The target was a DUF7803 domain-containing protein from Pentapetalae.

Target sequence: MPLDLAKERASQLESETTTLDRRLILASGIEGAEGFRQRWSLHGRLTDTKKRLEALKQGLENRKNKDNITASIKALTTRKWFFW

Starting nanobody, numbered sequentially along the chain: EVQLLESGGGLVQAGDSLRLSCAASGRTSGILAVGWFRQAPGKEREFVAAINFRDGTLYYADSVKGRFTISRDNAKNTVYLQMNSLKPEDTAIYYCAAKVLVWNPRRGRYEIDEYWGQGTQVTVSS

In silico complex, binder last:
Amino acid sequence: MPLDLAKERASQLESETTTLDRRLILASGIEGAEGFRQRWSLHGRLTDTKKRLEALKQGLENRKNKDNITASIKALTTRKWFFW
Amino acid sequence: EVQLLESGGGLVQAGDSLRLSCAASGRTSGILAVGWFRQAPGKEREFVAAINFRDGTLYYADSVKGRFTISRDNAKNTVYLQMNSLKPEDTAIYYCAAKVLVWNPRRGRYEIDEYWGQGTQVTVSS
């Protein structure tokens, strides 16, 4: 994958991660089966998106954008325990 | 890793009952929740029922509430789905899935992973 495409894809995935985190927080305020179903589904999508982002970062290896991406991933991962 | 194995599916008539089992093996101490999902031909997978392993809370989709019961046997690491008053609309492949807390040594933290069984077919004839 060309470098410019990899950077653009990483930015898209980071934006998607932020959106999913907001939706997951909102779903934690919904009680009952619908809330549980939404949290389960959103968490699955968030986990998949983060795995794809980490793979892309590994391929980029290097470049100088690591701190922002790493901080975002850490914050989201830490919050996941609270939703269960 | 965790492995999930569904069993108990089959062909039955409307009004009959079935009990599905989801046997968990491997690193089961980290299981946070187990859910049952189903997928009929041509339809999206839908949520059926779940149990929160931390506080025992049970969840049911509206379409199965009152007919299906999810339960757990801690001694056998098995979750059950008792399906009563089955309807043709319940025909689907039923999957169990688990959310599991797993240590990630590369990142130095716990993460929540998702594991799925292979599914068991339930067919309800009218």

Every structure and every change in binding described here was computed, and none was measured.

Trial 1 changed the binder from Y to W at position 59 and A to F at position 97, and the prediction was looser binding. In CDR2, Y59 had rested against target G32, A33 and F36, while A97 in CDR3 lay against target W40. The variant could not be placed reliably on the target. Either larger side chain may have crowded its site, and neither was kept.

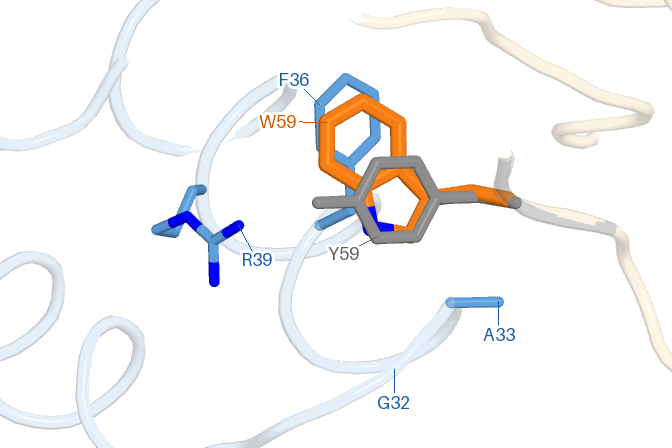
Y to W at position 59, overlaid on the earlier pose beside target G32, A33, F36 and R39, with the old side chain gray, the new one orange and target residues blue. The close-ups each come from a single predicted structure, whose polar contacts are dashed; some don't hold up in repeat predictions, and the text doesn't count them.

Trial 2 applied L to E at position 101 and Y to H at position 110, which were predicted to benefit binding. Neither CDR3 position held a steady contact with the target before or after, so the contacts did not explain the gain. Both replacements entered the parent sequence, the best design so far and the basis for the next trial.

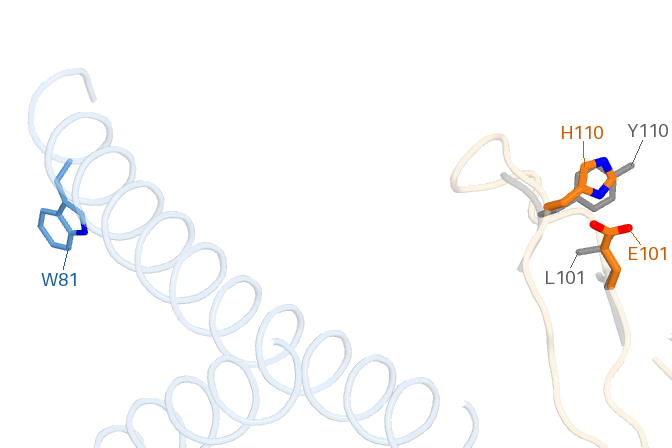
Y to H at position 110 and L to E at position 101, with target W81.

In trial 3, with G to S at position 35 and D to N at position 113, predicted affinity increased. Binder G35 in CDR1 had only grazed target W40, whereas serine packed against it, plausibly filling a small gap beside the ring. Position 113 lost its faint contact with target K51. Elsewhere, binder K99 reached target W84, and binder R106 lost a salt bridge to target E54. Both replacements were kept.

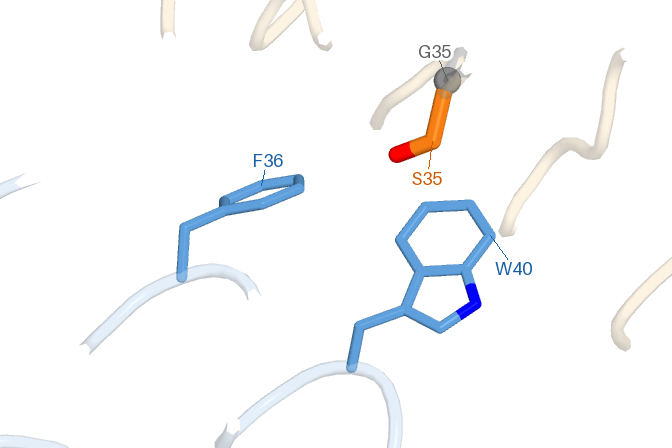
G to S at position 35 beside target F36 and W40, with the old binder overlaid on the new pose.

With A to P at position 33 and L to T at position 58, trial 4 was expected to outbind the parent sequence. Binder A33 had touched only target F36, but proline met F36, W40 and W84, its compact nonpolar ring a reasonable match for three aromatic side chains. Position 58 made no steady contact either way. Salt bridges also appeared from binder E101 to target K80 and from binder R109 to target E54. The pair was carried forward, with the credit undivided.

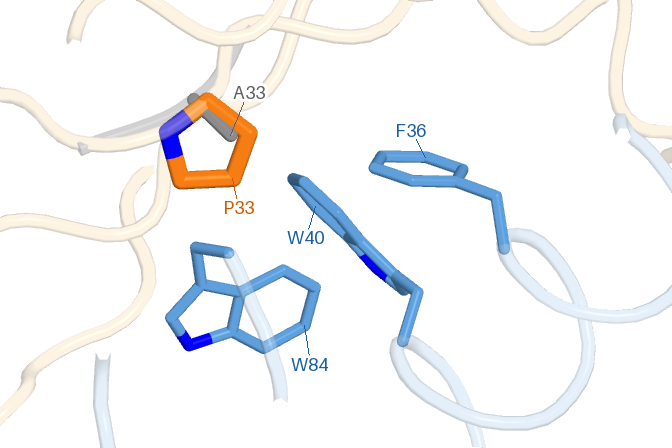
A to P at position 33 with target F36, W40 and W84, the old binder overlaid on the new pose.

Trial 5, L to V at position 32 and E to D at position 114, was a step backward in predicted binding. Binder L32 had packed against target K80 and W84, and valine lost both. Binder E114 had lain against target W40, while aspartate merely brushed H43 and G44. Each new side chain was one carbon shorter, suggesting that reach mattered. Binder R54 also lost a hydrogen bond to the target's W84 backbone, and binder R109 lost its salt bridge. The parent sequence stood.

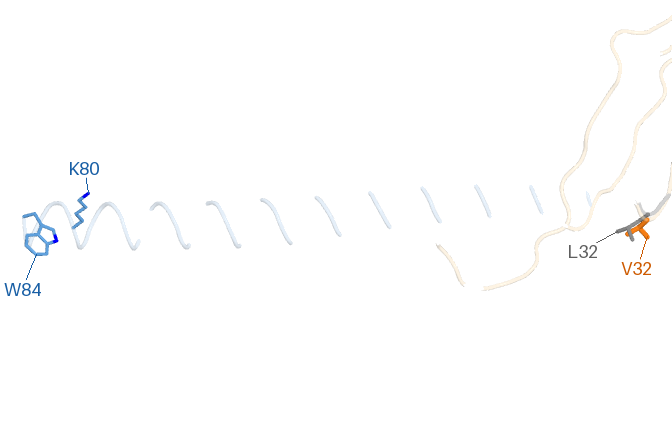
L to V at position 32, with target K80 and W84.

Trial 6 combined L to F at position 32 with Y to R at position 59, and was flagged as probably far looser than the parent sequence. No dependable pose emerged. Phenylalanine may have fitted poorly where leucine met target K80 and W84, or charged arginine may have been ill suited to the nonpolar patch at target G32, A33 and F36. Both were dropped.

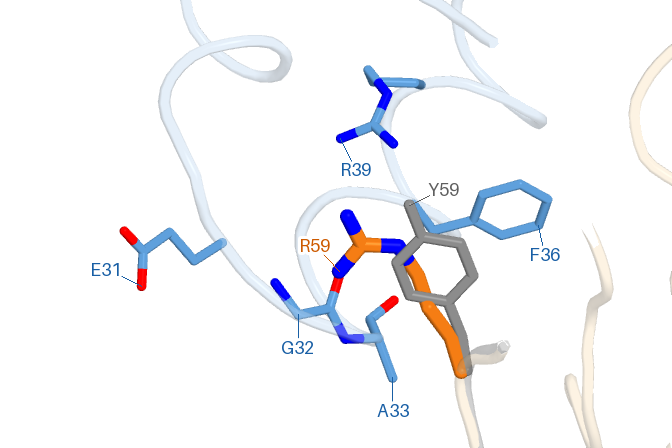
Y to R at position 59, overlaid on the earlier pose near target E31, G32, A33, F36 and R39.

In trial 7, P to L at position 33 and A to W at position 98 were predicted to be highly detrimental. Binder P33 had sat among the target's three aromatics, and A98 had just skimmed target W40. With both enlarged, the binder's placement became uncertain. Crowding was a plausible cause, and the pair was discarded.

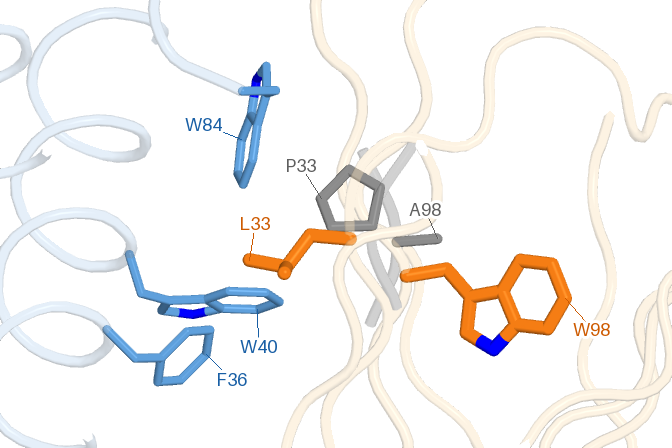
P to L at position 33 and A to W at position 98, with target F36, W40 and W84.

In trial 8, given P to V at position 33 and R to N at position 107, predicted affinity stayed about level. Valine preserved the contacts with target F36, W40 and W84, suggesting that another compact nonpolar residue could serve. Asparagine gave up binder R107's salt bridge to target E54, and binder R54 lost its hydrogen bond to the W84 backbone. New packing, including binder L32 and N52 against target W81, may have compensated. The parent sequence was retained.

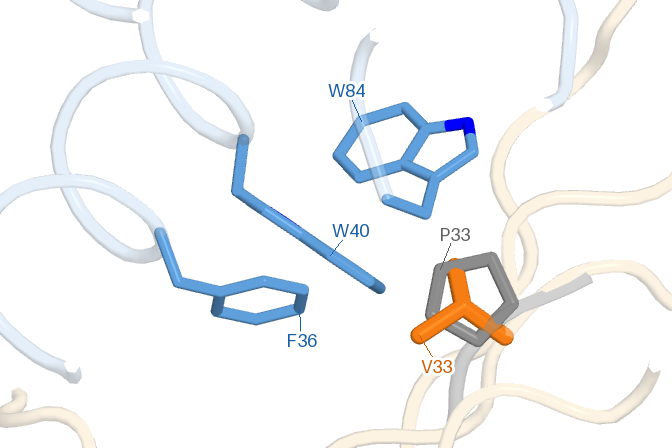
P to V at position 33, with target F36, W40 and W84.

Carrying R to A at position 54 and R to P at position 109, trial 9 was expected to underperform the parent sequence. Binder R54 in CDR2 had packed against target W81 and hydrogen-bonded to the backbone of W81 and W84. Binder R109 had paired with target E54. Alanine and proline, both short and uncharged, held no steady contacts. Either loss could have been responsible, and both arginines stayed.

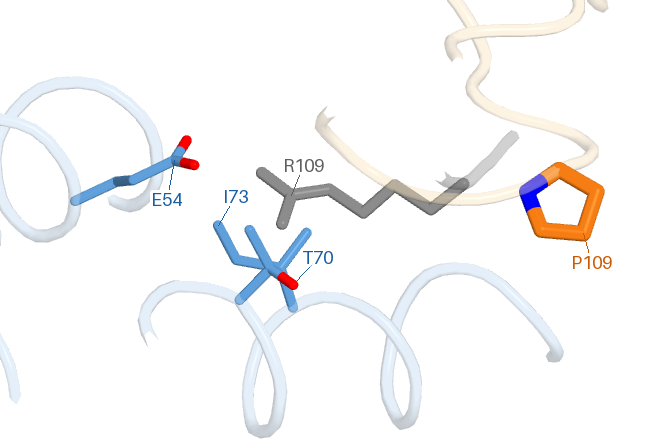
R to P at position 109, with target E54, T70 and I73.

Trial 10, N to D at position 113 alone, was neither a gain nor a loss in predicted binding. Both residues made only glancing contact with target K51, so the restored negative charge apparently earned little. This hinted that serine at position 35 had mattered more in trial 3. Asparagine remained.

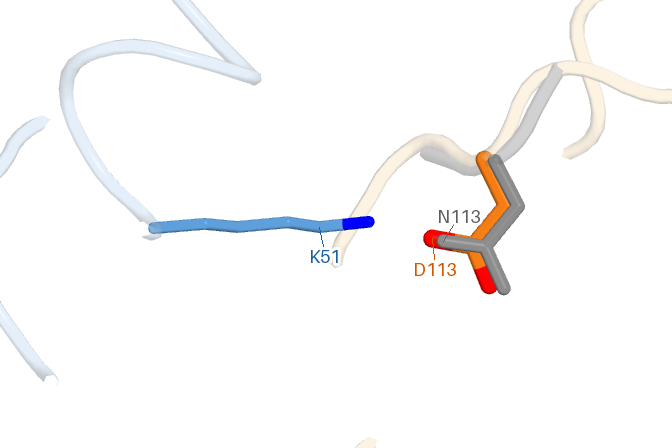
N to D at position 113, with target K51.

Trial 11 made one replacement, R to F at position 109, and came out as probably tighter than the parent sequence. The salt bridge to target E54 gave way to packing against target T70 and K74. A broad ring can cover threonine's methyl group and lysine's hydrocarbon stem, which may have been worth more than an exposed charge pair. Binder E101 and I112 also gained packing against target T77, and binder E111 formed a salt bridge with target K51. Phenylalanine joined the parent sequence.

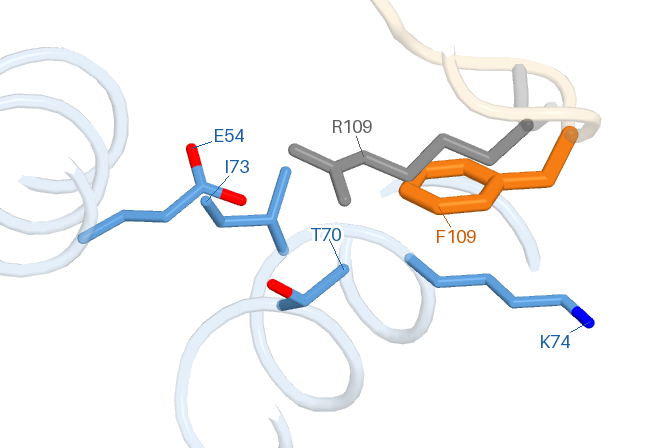
R to F at position 109, with target E54, T70, I73 and K74.

Applied alone in trial 12, Y to I at position 59 was predicted to harm binding. Isoleucine still touched target A33 and F36 but no longer reached G32. Other contacts shifted too, as binder P33 and K99 found target F83 while packing against W81, W84 and T77 was partly lost. Tyrosine's flat ring seemed to cover this patch better, and it stayed.

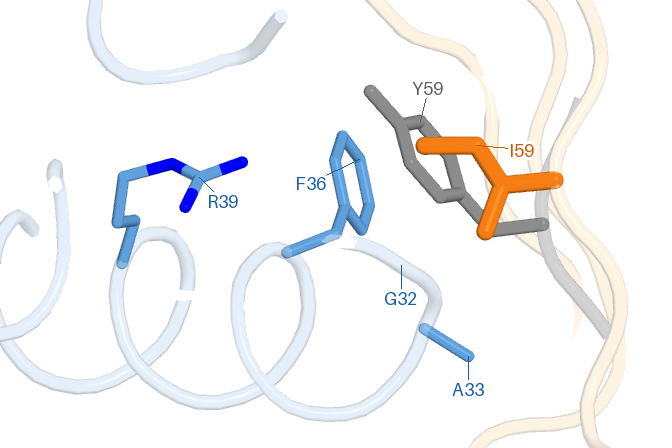
Y to I at position 59, with target G32, A33, F36 and R39.

In trial 13, with E to A at position 101 and R to H at position 107, predicted affinity fell sharply. Alanine touched target W81 but gave up glutamate's packing against T77 and K80 and its salt bridge to K80. Histidine lay against target E54 without arginine's salt bridge. Binder K99 also lost its hydrogen bond to target H43, amid other rearrangements. Since trial 8 had tolerated losing R107, position 101 was the likelier cause, though it was never changed alone. Neither replacement was kept.

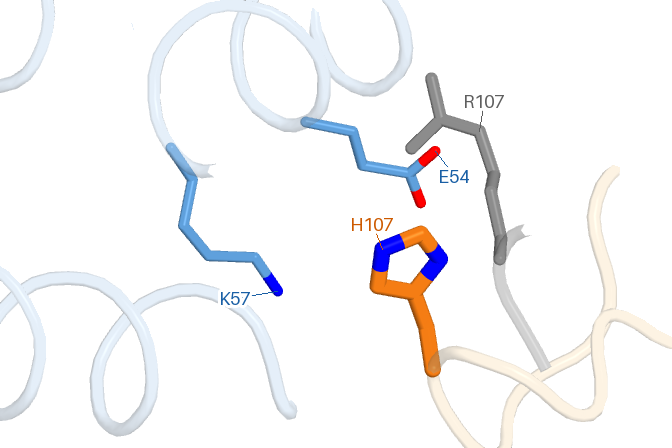
R to H at position 107 near target E54 and K57, with the old binder overlaid on the new pose.

With R to L at position 54 and A to K at position 98 included, trial 14 was expected to fall far short of the parent sequence. No trustworthy pose was found. Leucine may have failed to replace binder R54 against target W81, or a long, charged lysine may not have fitted where alanine had grazed target W40. The pair was set aside.

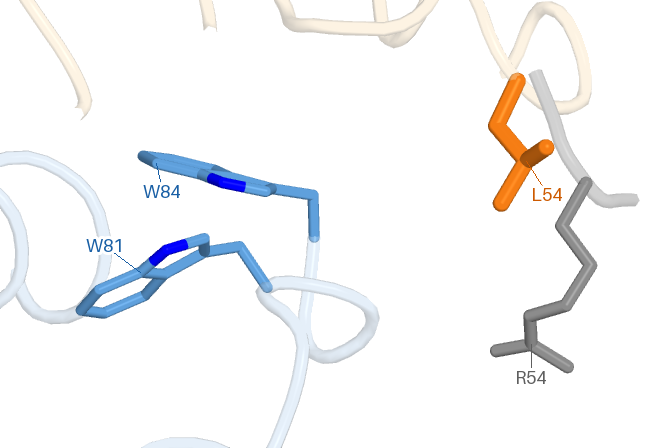
R to L at position 54, with target W81 and W84.

Trial 15, F to V at position 109 and I to V at position 112, lost ground in predicted binding. Valine at 109 kept target K74 but lost T70. Valine at 112 kept target H43 but lost both the packing and the backbone hydrogen bond to T77. The smaller side chains apparently covered too little of the target's helices, and the parent sequence was unchanged.

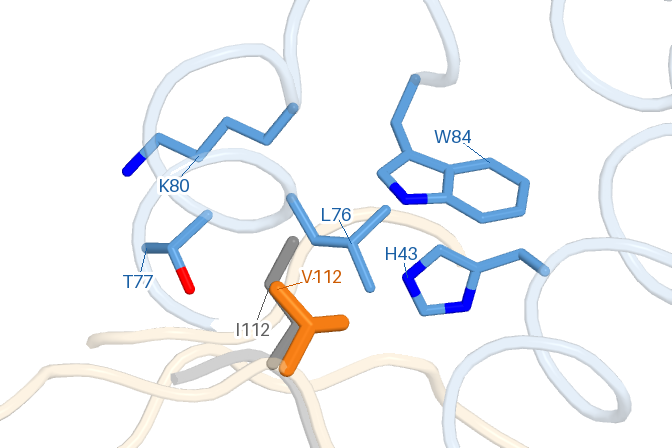
I to V at position 112, with target H43, L76, T77, K80 and W84.

Trial 16 paired Y to R at position 59 with K to Y at position 99, and was judged probably much looser than the parent sequence. The variant had no reliable pose. Binder K99 had packed against target W40 and W84 while hydrogen-bonding to H43 and the W40 backbone, a double role that a rigid ring might struggle to fill. However, it also displaced Y59 from target G32, A33 and F36 with the same arginine as in trial 6, so the blame could not be assigned. Both were rejected.

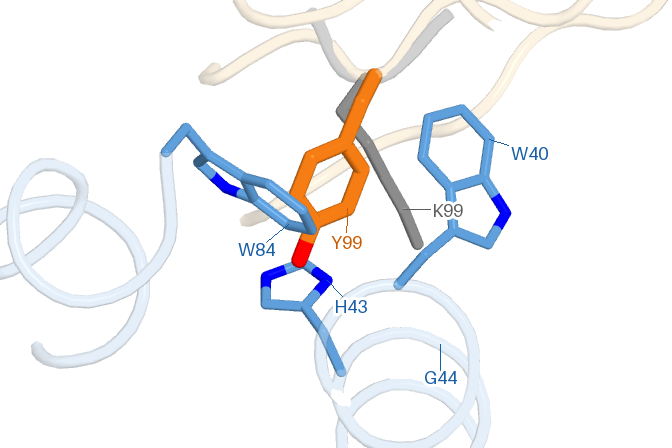
K to Y at position 99, overlaid on the earlier pose with target W40, H43, G44 and W84.

The best design overall came from trial 11. It carried P33, S35, T58, E101, F109, H110 and N113, had a confidently modelled interface, and was predicted to bind far better than the starting nanobody.

Final sequence: EVQLLESGGGLVQAGDSLRLSCAASGRTSGILPVSWFRQAPGKEREFVAAINFRDGTTYYADSVKGRFTISRDNAKNTVYLQMNSLKPEDTAIYYCAAKVEVWNPRRGFHEINEYWGQGTQVTVSS

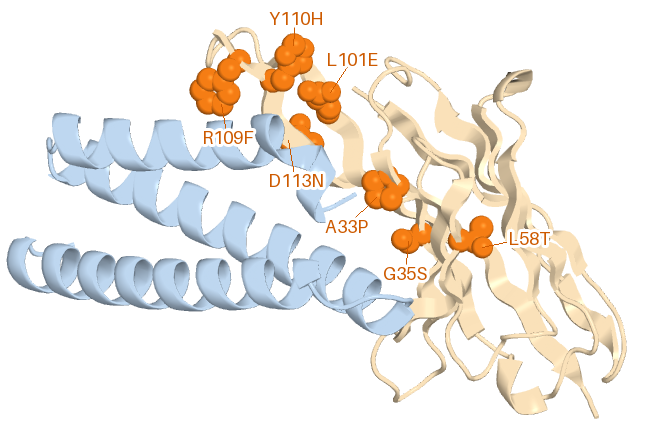
The whole final complex, with the target pale blue, the binder pale orange and side chains that differ from the start as orange spheres.

For this target, the predictions favored close packing around its aromatic F36, W40 and W84. On the binder, that meant compact proline or valine at 33, serine at 35, leucine at 32, tyrosine at 59 and small residues at 97 and 98. Binder K99 and E114 also lay against W40, with framework F37 and F47 supporting the aromatic patch. Around it, the predictions favored binder R54 against target W81, binder E101 opposite target K80, an aromatic ring at 109 over target T70 and K74, and isoleucine at 112 against target H43 and T77. The charge at 113 mattered little, and the salt bridge from 107 appeared replaceable.

The changes to avoid, mostly inferred from paired replacements, were adding bulk beside target W40, shortening binder residues 32, 54, 101, 109, 112 or 114, and giving up the binder's Y59 or K99.